# Designing a Binder for a Zinc Finger Domain-Containing Protein

The target is a zinc finger domain-containing protein from Eubacteriales, and the sequence shown may be one domain of it.

Target sequence: MDQVVFCQSCGMPLESDDVKGTEKDGSKSECYCSYCYQNGGFTQDITMDEMIEINLNYLDEWNKGAEQKVTVEQAREQLRQFLPTLKRWQP

Starting binder sequence: QLSLKELMPALFRYFFQMAYILDKIRASGDKKELREQKRIFRKAGRRLFRRIRKAIRANEGTEEARRAARETARVRRQMAEKIARDQ

This is the structural model for those sequences.
Amino acid sequence: MDQVVFCQSCGMPLESDDVKGTEKDGSKSECYCSYCYQNGGFTQDITMDEMIEINLNYLDEWNKGAEQKVTVEQAREQLRQFLPTLKRWQP
Amino acid sequence: QLSLKELMPALFRYFFQMAYILDKIRASGDKKELREQKRIFRKAGRRLFRRIRKAIRANEGTEEARRAARETARVRRQMAEKIARDQ
């Protein structure tokens, strides 16, 4: 059965090897996307809240034509509930 | 197998990451990298949409499935437009 693996940093689905990051030895990461993780390390030194705010800049674009629009607070809360379940953001 | 309740938020997160990354690459002026990342996001997107369509069929007849079908069609068009933008 097909399984989806989510990037343990940003939460996007890792649907192909092309979006997977790399470990120090060049092998594909099983946990992180290439935009978050390269050569065994994270590409950006940001907090979870900073990542959330970057994503929220695109909420208006998502909402264009939406049958039910998502407010900024609803989107922020969804991400604040989801991201802490990911490996990168756990203490 | 993920449910629609998990897949539709995953589409949300995918859209944000795609839009952010493509905008960053466009700002850099690296057209070769932009072309490659467009190809990569189109491939991954097709796979995600296939997975969502499977979940919609599994819930056929429900309002949840009908709403997911409408939202997925809308997002697919928006992603195609975002990807097609050259600069």
């Amino acid at each position: 059965m097909d399984q989806v693996v989510f990037c343990q940093s940003c939460g996007m689905p890792l649907e192909s090897d092309d979006v997977k990051g790399t470990e120090k030895d060049g092998s594909k990461s099983e946990c992180y996307c290439s935009y978050c993780y390269q050569n065994g390390g994270f590409t950006q030194d940001i907090t979870m809240d900073e990542m959330i705010e970057i994503n929220l800049n695109y909420l208006d674009e998502w909402n264009k034509g939406a049958e039910q629009k998502v407010t900024v607070e609803q989107a922020r809360e969804q991400l604040r509930q989801f991201l802490p379940t990911l490996k990168r953001w756990q203490p | 197998q993920l449910s629609l309740k998990e897949l539709m938020p995953a589409l949300f997160r995918y859209f944000f990451q795609m839009a952010y990354i493509l905008d960053k690459i466009r700002a850099s002026g690296d057209k070769k990298e932009l072309r490659e990342q467009k190809r990569i996001f189109r491939k991954a997107g097709r796979r995600l949409f296939r997975r969502i369509r499977k979940a919609i069929r599994a819930n056929e007849g429900t309002e949840e499935a009908r709403r997911a079908a409408r939202e997925t069609a809308r997002v697919r068009r928006q992603m195609a437009e975002k990807i097609a933008r050259d600069q």

The structures and the outcomes described here are all computed; none of them was measured in a laboratory.

## Helix 1 along the target's Trp62 helices

The first design carried a single replacement, P9Q, near the start of the binder's helix 1. Its predicted binding was improved, so Gln9 became part of the baseline. In the starting model, Pro9 made only marginal contact with the target's Gln78. Gln9 packed properly against that residue, and the binder's neighboring Leu11 picked up contact with the target's Trp62. There were small losses too: the binder's Leu48 no longer touched the target's Glu15, and the binder's own Gln78 gave up a hydrogen bond to the backbone of the target's Glu61. A likely reason for the gain is that a longer, polar side chain suits a polar partner such as the target's Gln78 better than proline's short ring does.

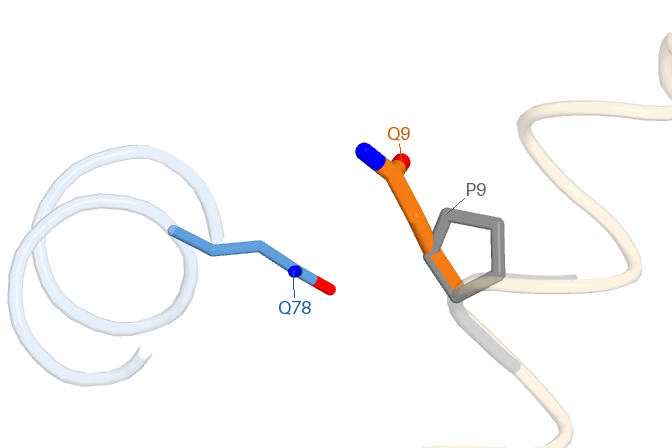
P9Q, with the old side chain in gray, the new one in orange and the target's Gln78 in blue. The close-ups each come from a single predicted structure, whose polar contacts are dashed; the text counts only contacts that most of the models share.

The next design combined two replacements on helix 1, F12I and A19I, and was predicted to bind far worse. The baseline stayed as it was. Phe12 had packed against the target's Leu59, Trp62, Ala75 and Gln78, while Ile12 kept only Trp62. At the other site, Ala19 had rested on the target's Tyr58, and the larger Ile19 touched both Tyr58 and Glu61. Elsewhere, the binder's Gln9 lost its contact with the target's Gln78, Arg13 lost Leu79, and Asp23 lost its hydrogen bond to Tyr58. One possible reason is that bulky isoleucine fits poorly at one or both sites, but the two replacements came together and the blame can't be divided between them.

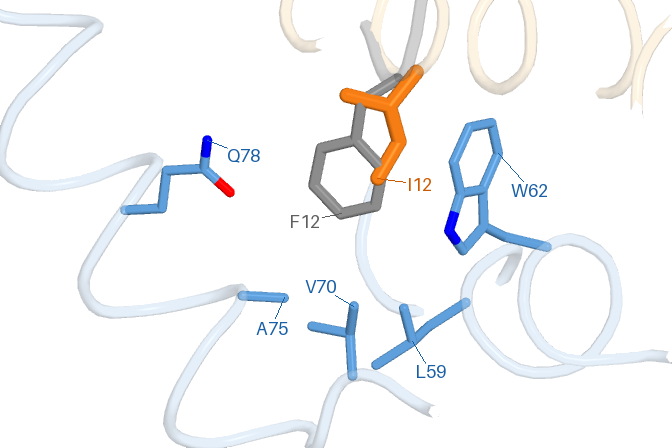
F12I beside the target's Leu59, Trp62, Val70, Ala75 and Gln78.

F12M and F16L were tried together next, again on helix 1. Computed binding was about the same, and neither was carried forward. Met12 packed on the target's Trp62, Val70 and Ala75, giving up Leu59 and Gln78. Leu16 kept the target's Asn55 and Tyr58 but not Leu59, which Phe16 had also covered. Around them, the binder's Gln17 gained a hydrogen bond to Asn55, while Arg13 lost its hydrogen bond to the backbone of the target's Gly11. Both new side chains are still hydrophobic, which may be why the pair was tolerated.

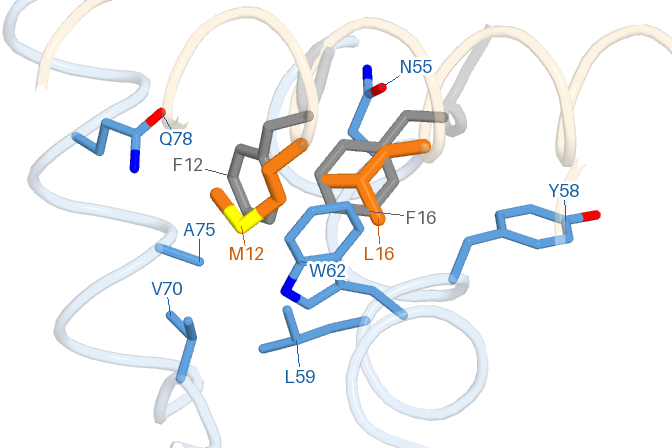
F12M and F16L, with the target's Asn55, Tyr58, Leu59, Trp62, Val70, Ala75 and Gln78.

F12M returned in the following design, this time paired with Q17K, one helix turn and a little further along. Predicted binding was stronger, and both replacements joined Gln9 in the baseline. The contacts don't explain the gain. Met12 packed only on the target's Trp62, where Phe12 had reached four residues, and Lys17 packed on the same three target residues as Gln17 had: Cys10, Met12 and Tyr35. The binder's Arg51 also lost its packing on Glu15. Ile12 had been left with Trp62 alone as well, in a design predicted to be far weaker, so the number of contacts at position 12 is a poor guide. Since neither replacement was tried by itself, the credit belongs to the pair.

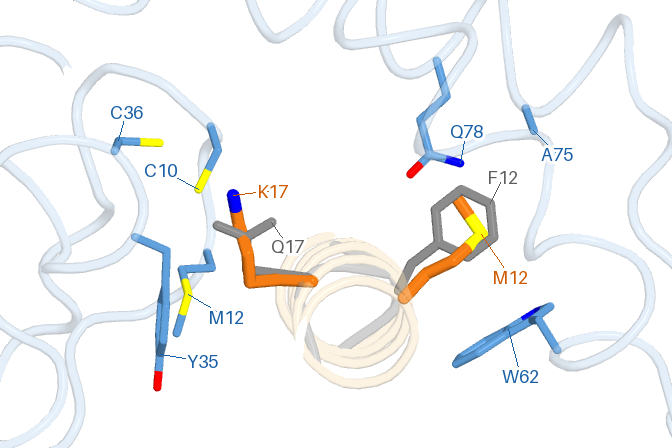
F12M and Q17K, with the target's Cys10, Met12, Tyr35, Cys36, Trp62, Ala75 and Gln78.

## The end of helix 2 and the rim of helix 1

K54R sat toward the end of the binder's helix 2, and it left predicted binding unchanged. The baseline kept Lys54. Neither the lysine nor the arginine held a steady contact with the target in the models. Both side chains carry a positive charge, so a neutral result is unsurprising.

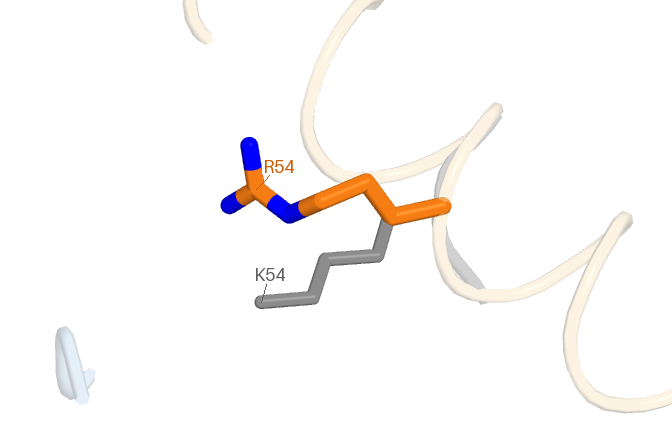
K54R, at a position with no target residue close enough to be drawn.

Back on helix 1, Y14F removed a single hydroxyl group. Predicted binding was unchanged, and Tyr14 stayed. Tyr14 had packed on the target's Met12 and Pro13; Phe14 kept Pro13 only. The binder's Ala10 gained contact with Pro13, while its Arg70 lost its packing on Glu67. The aromatic ring remained in place against Pro13, which probably matters more here than the hydroxyl.

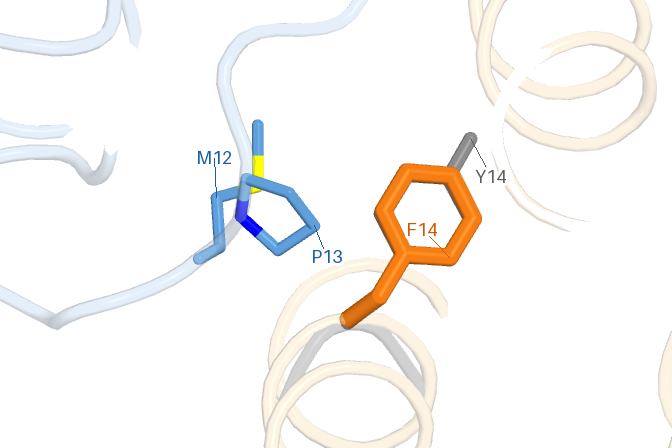
Y14F beside the target's Met12 and Pro13.

I21V trimmed a hydrophobic side chain further along the same helix. Computed binding neither rose nor fell to any real degree, and Ile21 was retained. Before and after, the residue packed on the target's Tyr35. Valine is only slightly smaller than isoleucine and just as greasy, so it probably does much the same job.

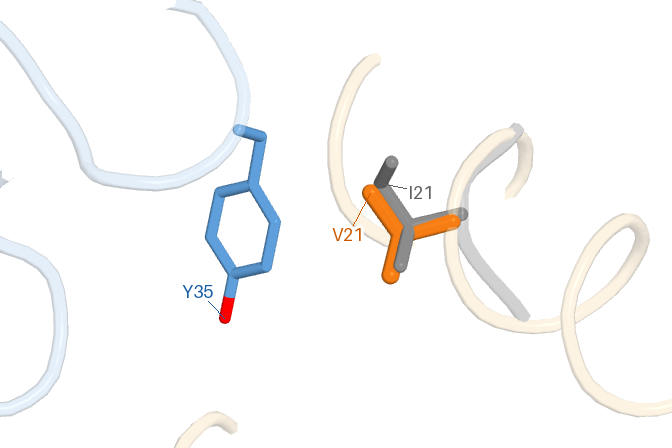
I21V beside the target's Tyr35.

The same I21V was then joined by R51K on helix 2. This design was predicted to bind about as well as the baseline, which did not change. Val21 again packed on the target's Tyr35. Arg51 had formed salt bridges with the target's Asp2 and Glu15 and packed on Val4. Lys51 kept the salt bridge with Glu15, packed on it, and made a hydrogen bond to the backbone of Gln3. The binder's Lys54, meanwhile, formed a salt bridge with Asp2. Positive charge thus still faced both acidic residues, which may explain the steady result.

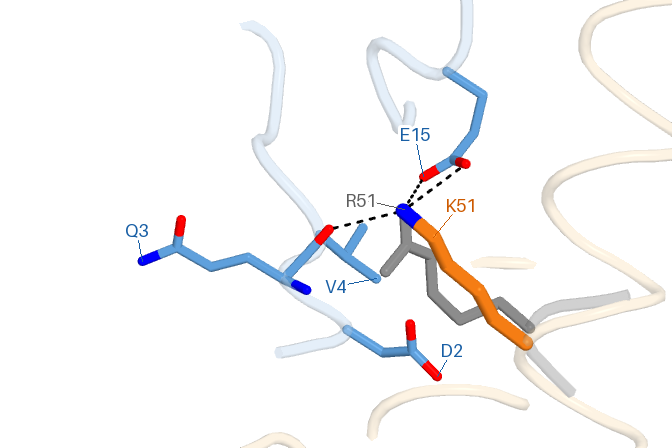
R51K, with the target's Asp2, Gln3, Val4 and Glu15.

## Helix 1 aromatics and helix 2 arginines

Y20N replaced a large aromatic residue on helix 1 with a small polar one. Predicted binding was about the same, and Tyr20 remained in the baseline. Tyr20 had made a hydrogen bond to the target's Gln44 and packed on Ile54 and Tyr58. Asn20 lost Gln44 and Ile54 but packed on Tyr58 and formed a hydrogen bond with it. The binder's Asp23 stopped packing on Tyr58, and its Arg51 gained packing on Glu15. The new polar contact may have made up for the lost ones.

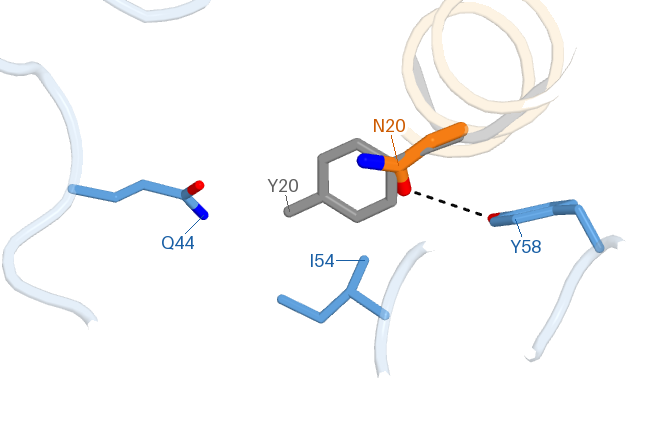
Y20N, with the target's Gln44, Ile54 and Tyr58.

F15Y added a hydroxyl to a helix 1 ring that lay against the target's Glu61 and Trp62. It left predicted binding unchanged, so Phe15 stayed. Tyr15 kept both packing contacts and added a hydrogen bond to Glu61, and the binder's Lys82 also packed on Glu61. Against that, the binder's Gln78 lost its packing on the target's Lys64 and its hydrogen bond to that residue's backbone. These gains and losses may have roughly cancelled.

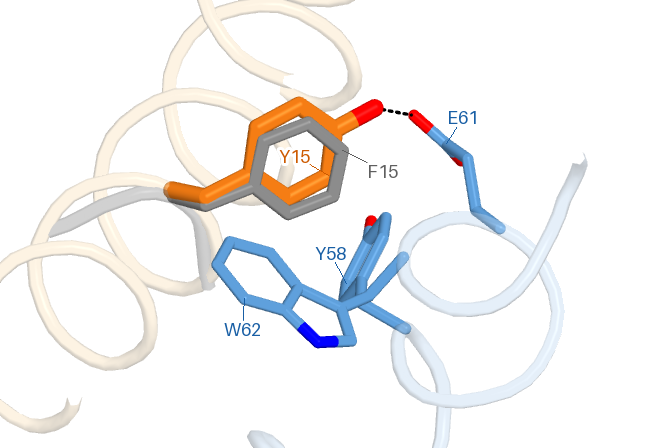
F15Y, with the target's Tyr58, Glu61 and Trp62.

On helix 2, R47N and R51L together removed two positive charges facing the target's N-terminal region. Even so, computed binding was about level with the baseline, and both arginines were kept. Arg47 had packed on the target's Glu15 and made a hydrogen bond to its backbone. Asn47 still packed there, its own backbone formed a hydrogen bond to Glu15, and its side chain formed another to the backbone of Gln3. Leu51 lost both of Arg51's salt bridges and packed on Asp2 instead. The backbones of the binder's Gly45 and Arg46 gained hydrogen bonds to Glu15, while Arg13 lost its contact with Gly11. The new hydrogen bonds around Glu15 may have offset the missing charge.

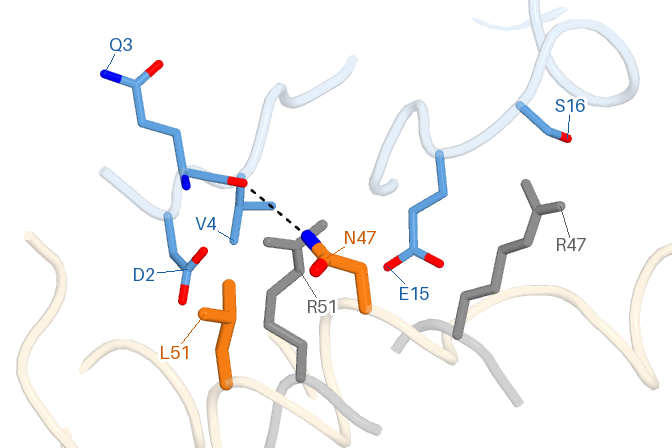
R47N and R51L, with the target's Asp2, Gln3, Val4, Glu15 and Ser16.

Y14F and R51K, both seen before, were then combined. Predicted binding was unchanged, and the baseline kept Tyr14 and Arg51. As before, Phe14 packed on the target's Pro13 without Met12. Lys51 again held its salt bridge with Glu15 and made a hydrogen bond to the backbone of Gln3, while the salt bridge with Asp2 was gone. Each replacement preserves the main character of the original, aromatic in one case and positively charged in the other, which fits the result.

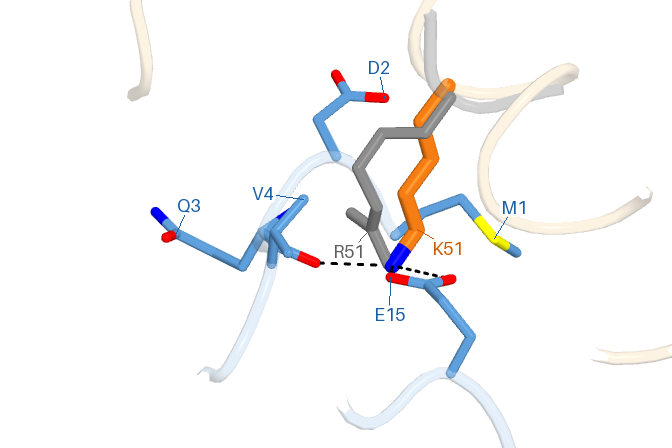
R51K, with the target's Met1, Asp2, Gln3, Val4 and Glu15.

F16Y returned to the middle of helix 1. This design, too, was predicted to bind about the same, and Phe16 was not replaced. Phe16 had packed on the target's Asn55, Tyr58 and Leu59; Tyr16 kept the first two and lost Leu59. The binder's Met12 gained contact with Val70, and Arg51 gained a hydrogen bond to the backbone of Gln3, while the binder's Gln78 no longer packed on Lys64. The ring was preserved, and that may be what this spot mostly needs.

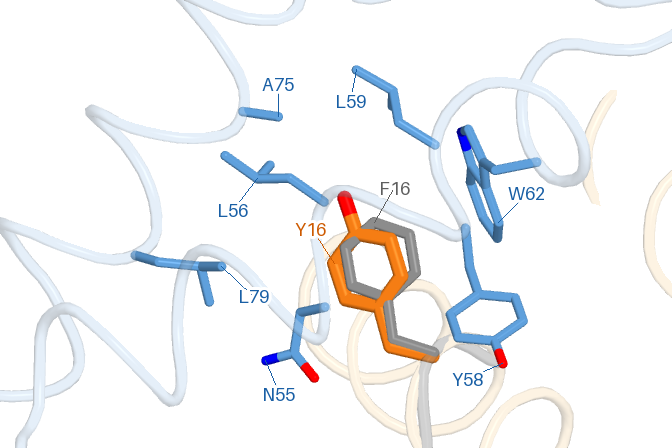
F16Y, with the target's Asn55, Leu56, Tyr58, Leu59, Trp62, Ala75 and Leu79.

## Helix 3 and the edge near Glu61 and Glu67

R70W, on helix 3, exchanged a positively charged side chain for a large neutral one. Predicted binding held steady, and Arg70 stayed. Arg70 had packed on the target's Glu67 and formed a salt bridge with it, whereas Trp70 had no steady contact with the target. That salt bridge probably contributes little to the predicted binding.

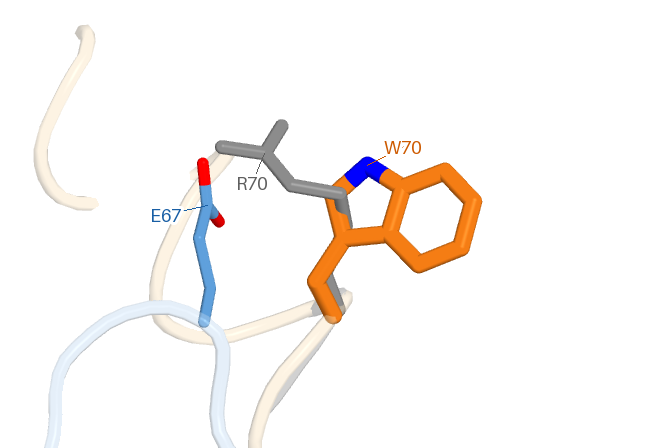
R70W beside the target's Glu67.

M12Y and F15M changed two neighboring sites on helix 1 at once. Predicted binding was weaker, and the baseline kept Met12 and Phe15. Met12 had packed on the target's Trp62, but Tyr12 made only slight contact with it. Met15 still packed on Trp62 but lost Glu61. The binder's Gln9 and Leu11 also lost their contacts with the target's Gln78 and Trp62, and Arg13 lost Leu79. The weaker hold on this hydrophobic surface is a plausible cause, though the two replacements can't be separated.

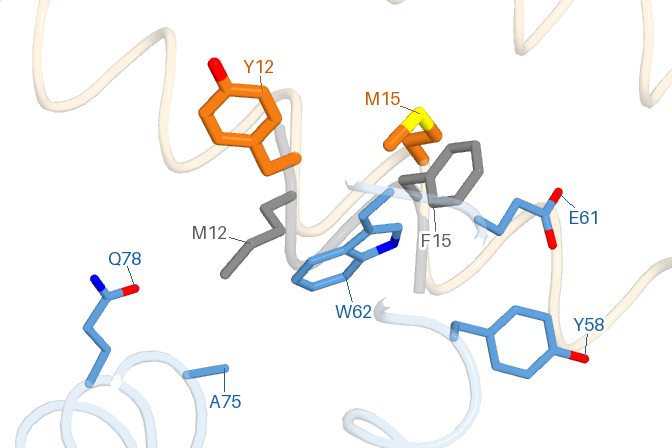
M12Y and F15M, with the target's Tyr58, Glu61, Trp62, Ala75 and Gln78.

K82E, near the end of helix 3, reversed a charge. Computed binding was nonetheless about the same, and Lys82 remained. Lys82 had formed a salt bridge with the target's Glu61; Glu82 placed a second negative charge near it. The binder's Gln78 also lost its hydrogen bond to the backbone of Lys64. On the other side of the ledger, the binder's Asp23 no longer sat close to Glu61, which may have eased some of the repulsion.

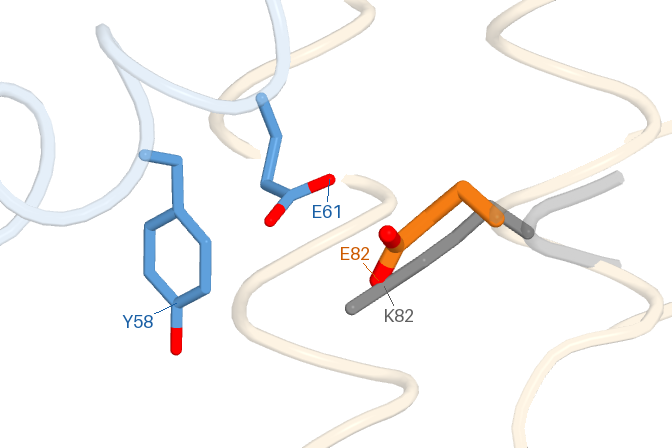
K82E, with the target's Tyr58 and Glu61.

## The N-terminal loop and Arg13

Q1Y, in the loop before helix 1, was paired with R13L on the helix itself. The design was predicted to bind worse, and neither replacement was adopted. Gln1 had made only marginal contact with the target's Met1 and Asp2, and Tyr1 made no steady contact at all. Arg13 had packed on the target's Gly11, Leu79 and Phe82 and made a hydrogen bond to the backbone of Gly11. Leu13 kept Leu79 and Phe82 but lost Gly11 entirely. Nearby, the binder's Leu2, Glu6 and Leu7 gained contacts with Phe82 or Phe6, while Leu2 lost Val4, Ala10 lost Phe6 and Leu11 lost Trp62. Losing arginine's polar contact may have contributed, but two earlier designs lost the same hydrogen bond with no predicted penalty, so it isn't a full explanation.

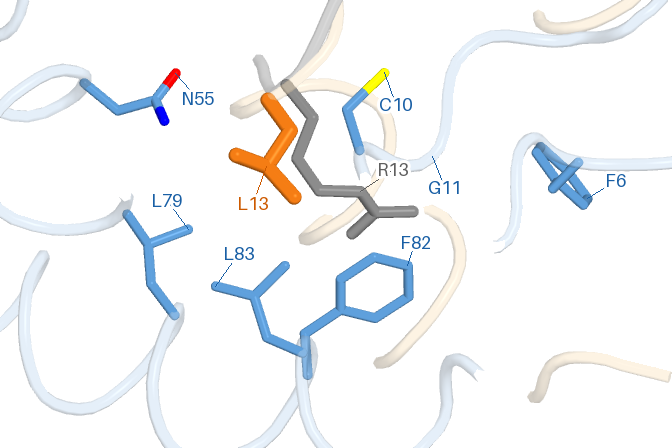
R13L, with the target's Phe6, Cys10, Gly11, Asn55, Leu79, Phe82 and Leu83.

## The resulting binder

The best design of the run was the one carrying P9Q, F12M and Q17K. It was predicted to bind far better than the starting design.

Final binder sequence: QLSLKELMQALMRYFFKMAYILDKIRASGDKKELREQKRIFRKAGRRLFRRIRKAIRANEGTEEARRAARETARVRRQMAEKIARDQ

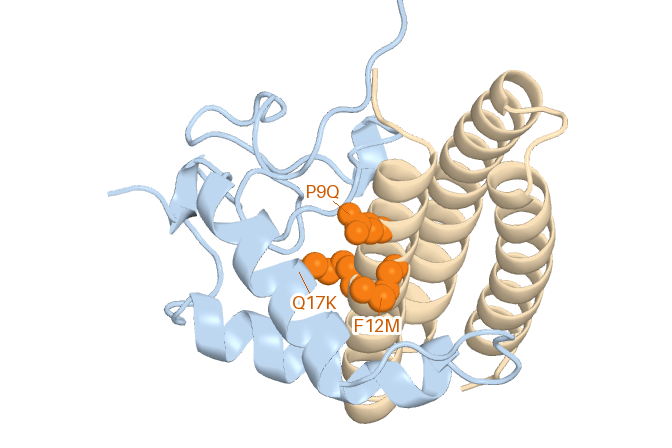
The whole final complex, with the target in pale blue, the binder in pale orange and the side chains that differ from the start shown as orange spheres.

## What this target wants from a binder

The predictions favor a binder whose helix 1 lies along the target's helices around Tyr58, Trp62 and Gln78. At position 9, they favor a polar side chain that can reach the target's Gln78; glutamine in place of proline was the only replacement to improve predicted binding by itself. At positions 12 and 17, they favor methionine with lysine, as a pair. Isoleucine at 12 and tyrosine at 12 both appeared in weaker designs, each alongside a second replacement, so both call for caution rather than a firm ban.

Position 15 suits an aromatic side chain against Trp62, with phenylalanine and tyrosine predicted to be equivalent; methionine there was tried only in a weaker pair. Position 16 took phenylalanine or tyrosine equally well, and leucine was tolerated when Met12 came with it. Arginine is the safer choice at 13, where it reaches Gly11, Leu79 and Phe82, although leucine was tested only together with Q1Y. Alanine is likewise the cautious choice at 19, since isoleucine appeared only in the design predicted to be far weaker.

Other positions were more forgiving. Position 14 accepted either aromatic ring, position 21 accepted isoleucine or valine, and position 20 accepted even asparagine. On helix 2, basic residues at 47 and 51 suit the acidic Asp2 and Glu15, yet replacing both with neutral ones cost nothing in the predictions. On helix 3, the salt bridges from positions 70 and 82 also proved dispensable, one at a time. Placing a negative charge beside Glu61 still runs against general chemistry, even though the prediction did not penalize it.

The broader lesson is to protect the fit of helix 1 first, and not to judge a replacement by its number of contacts alone.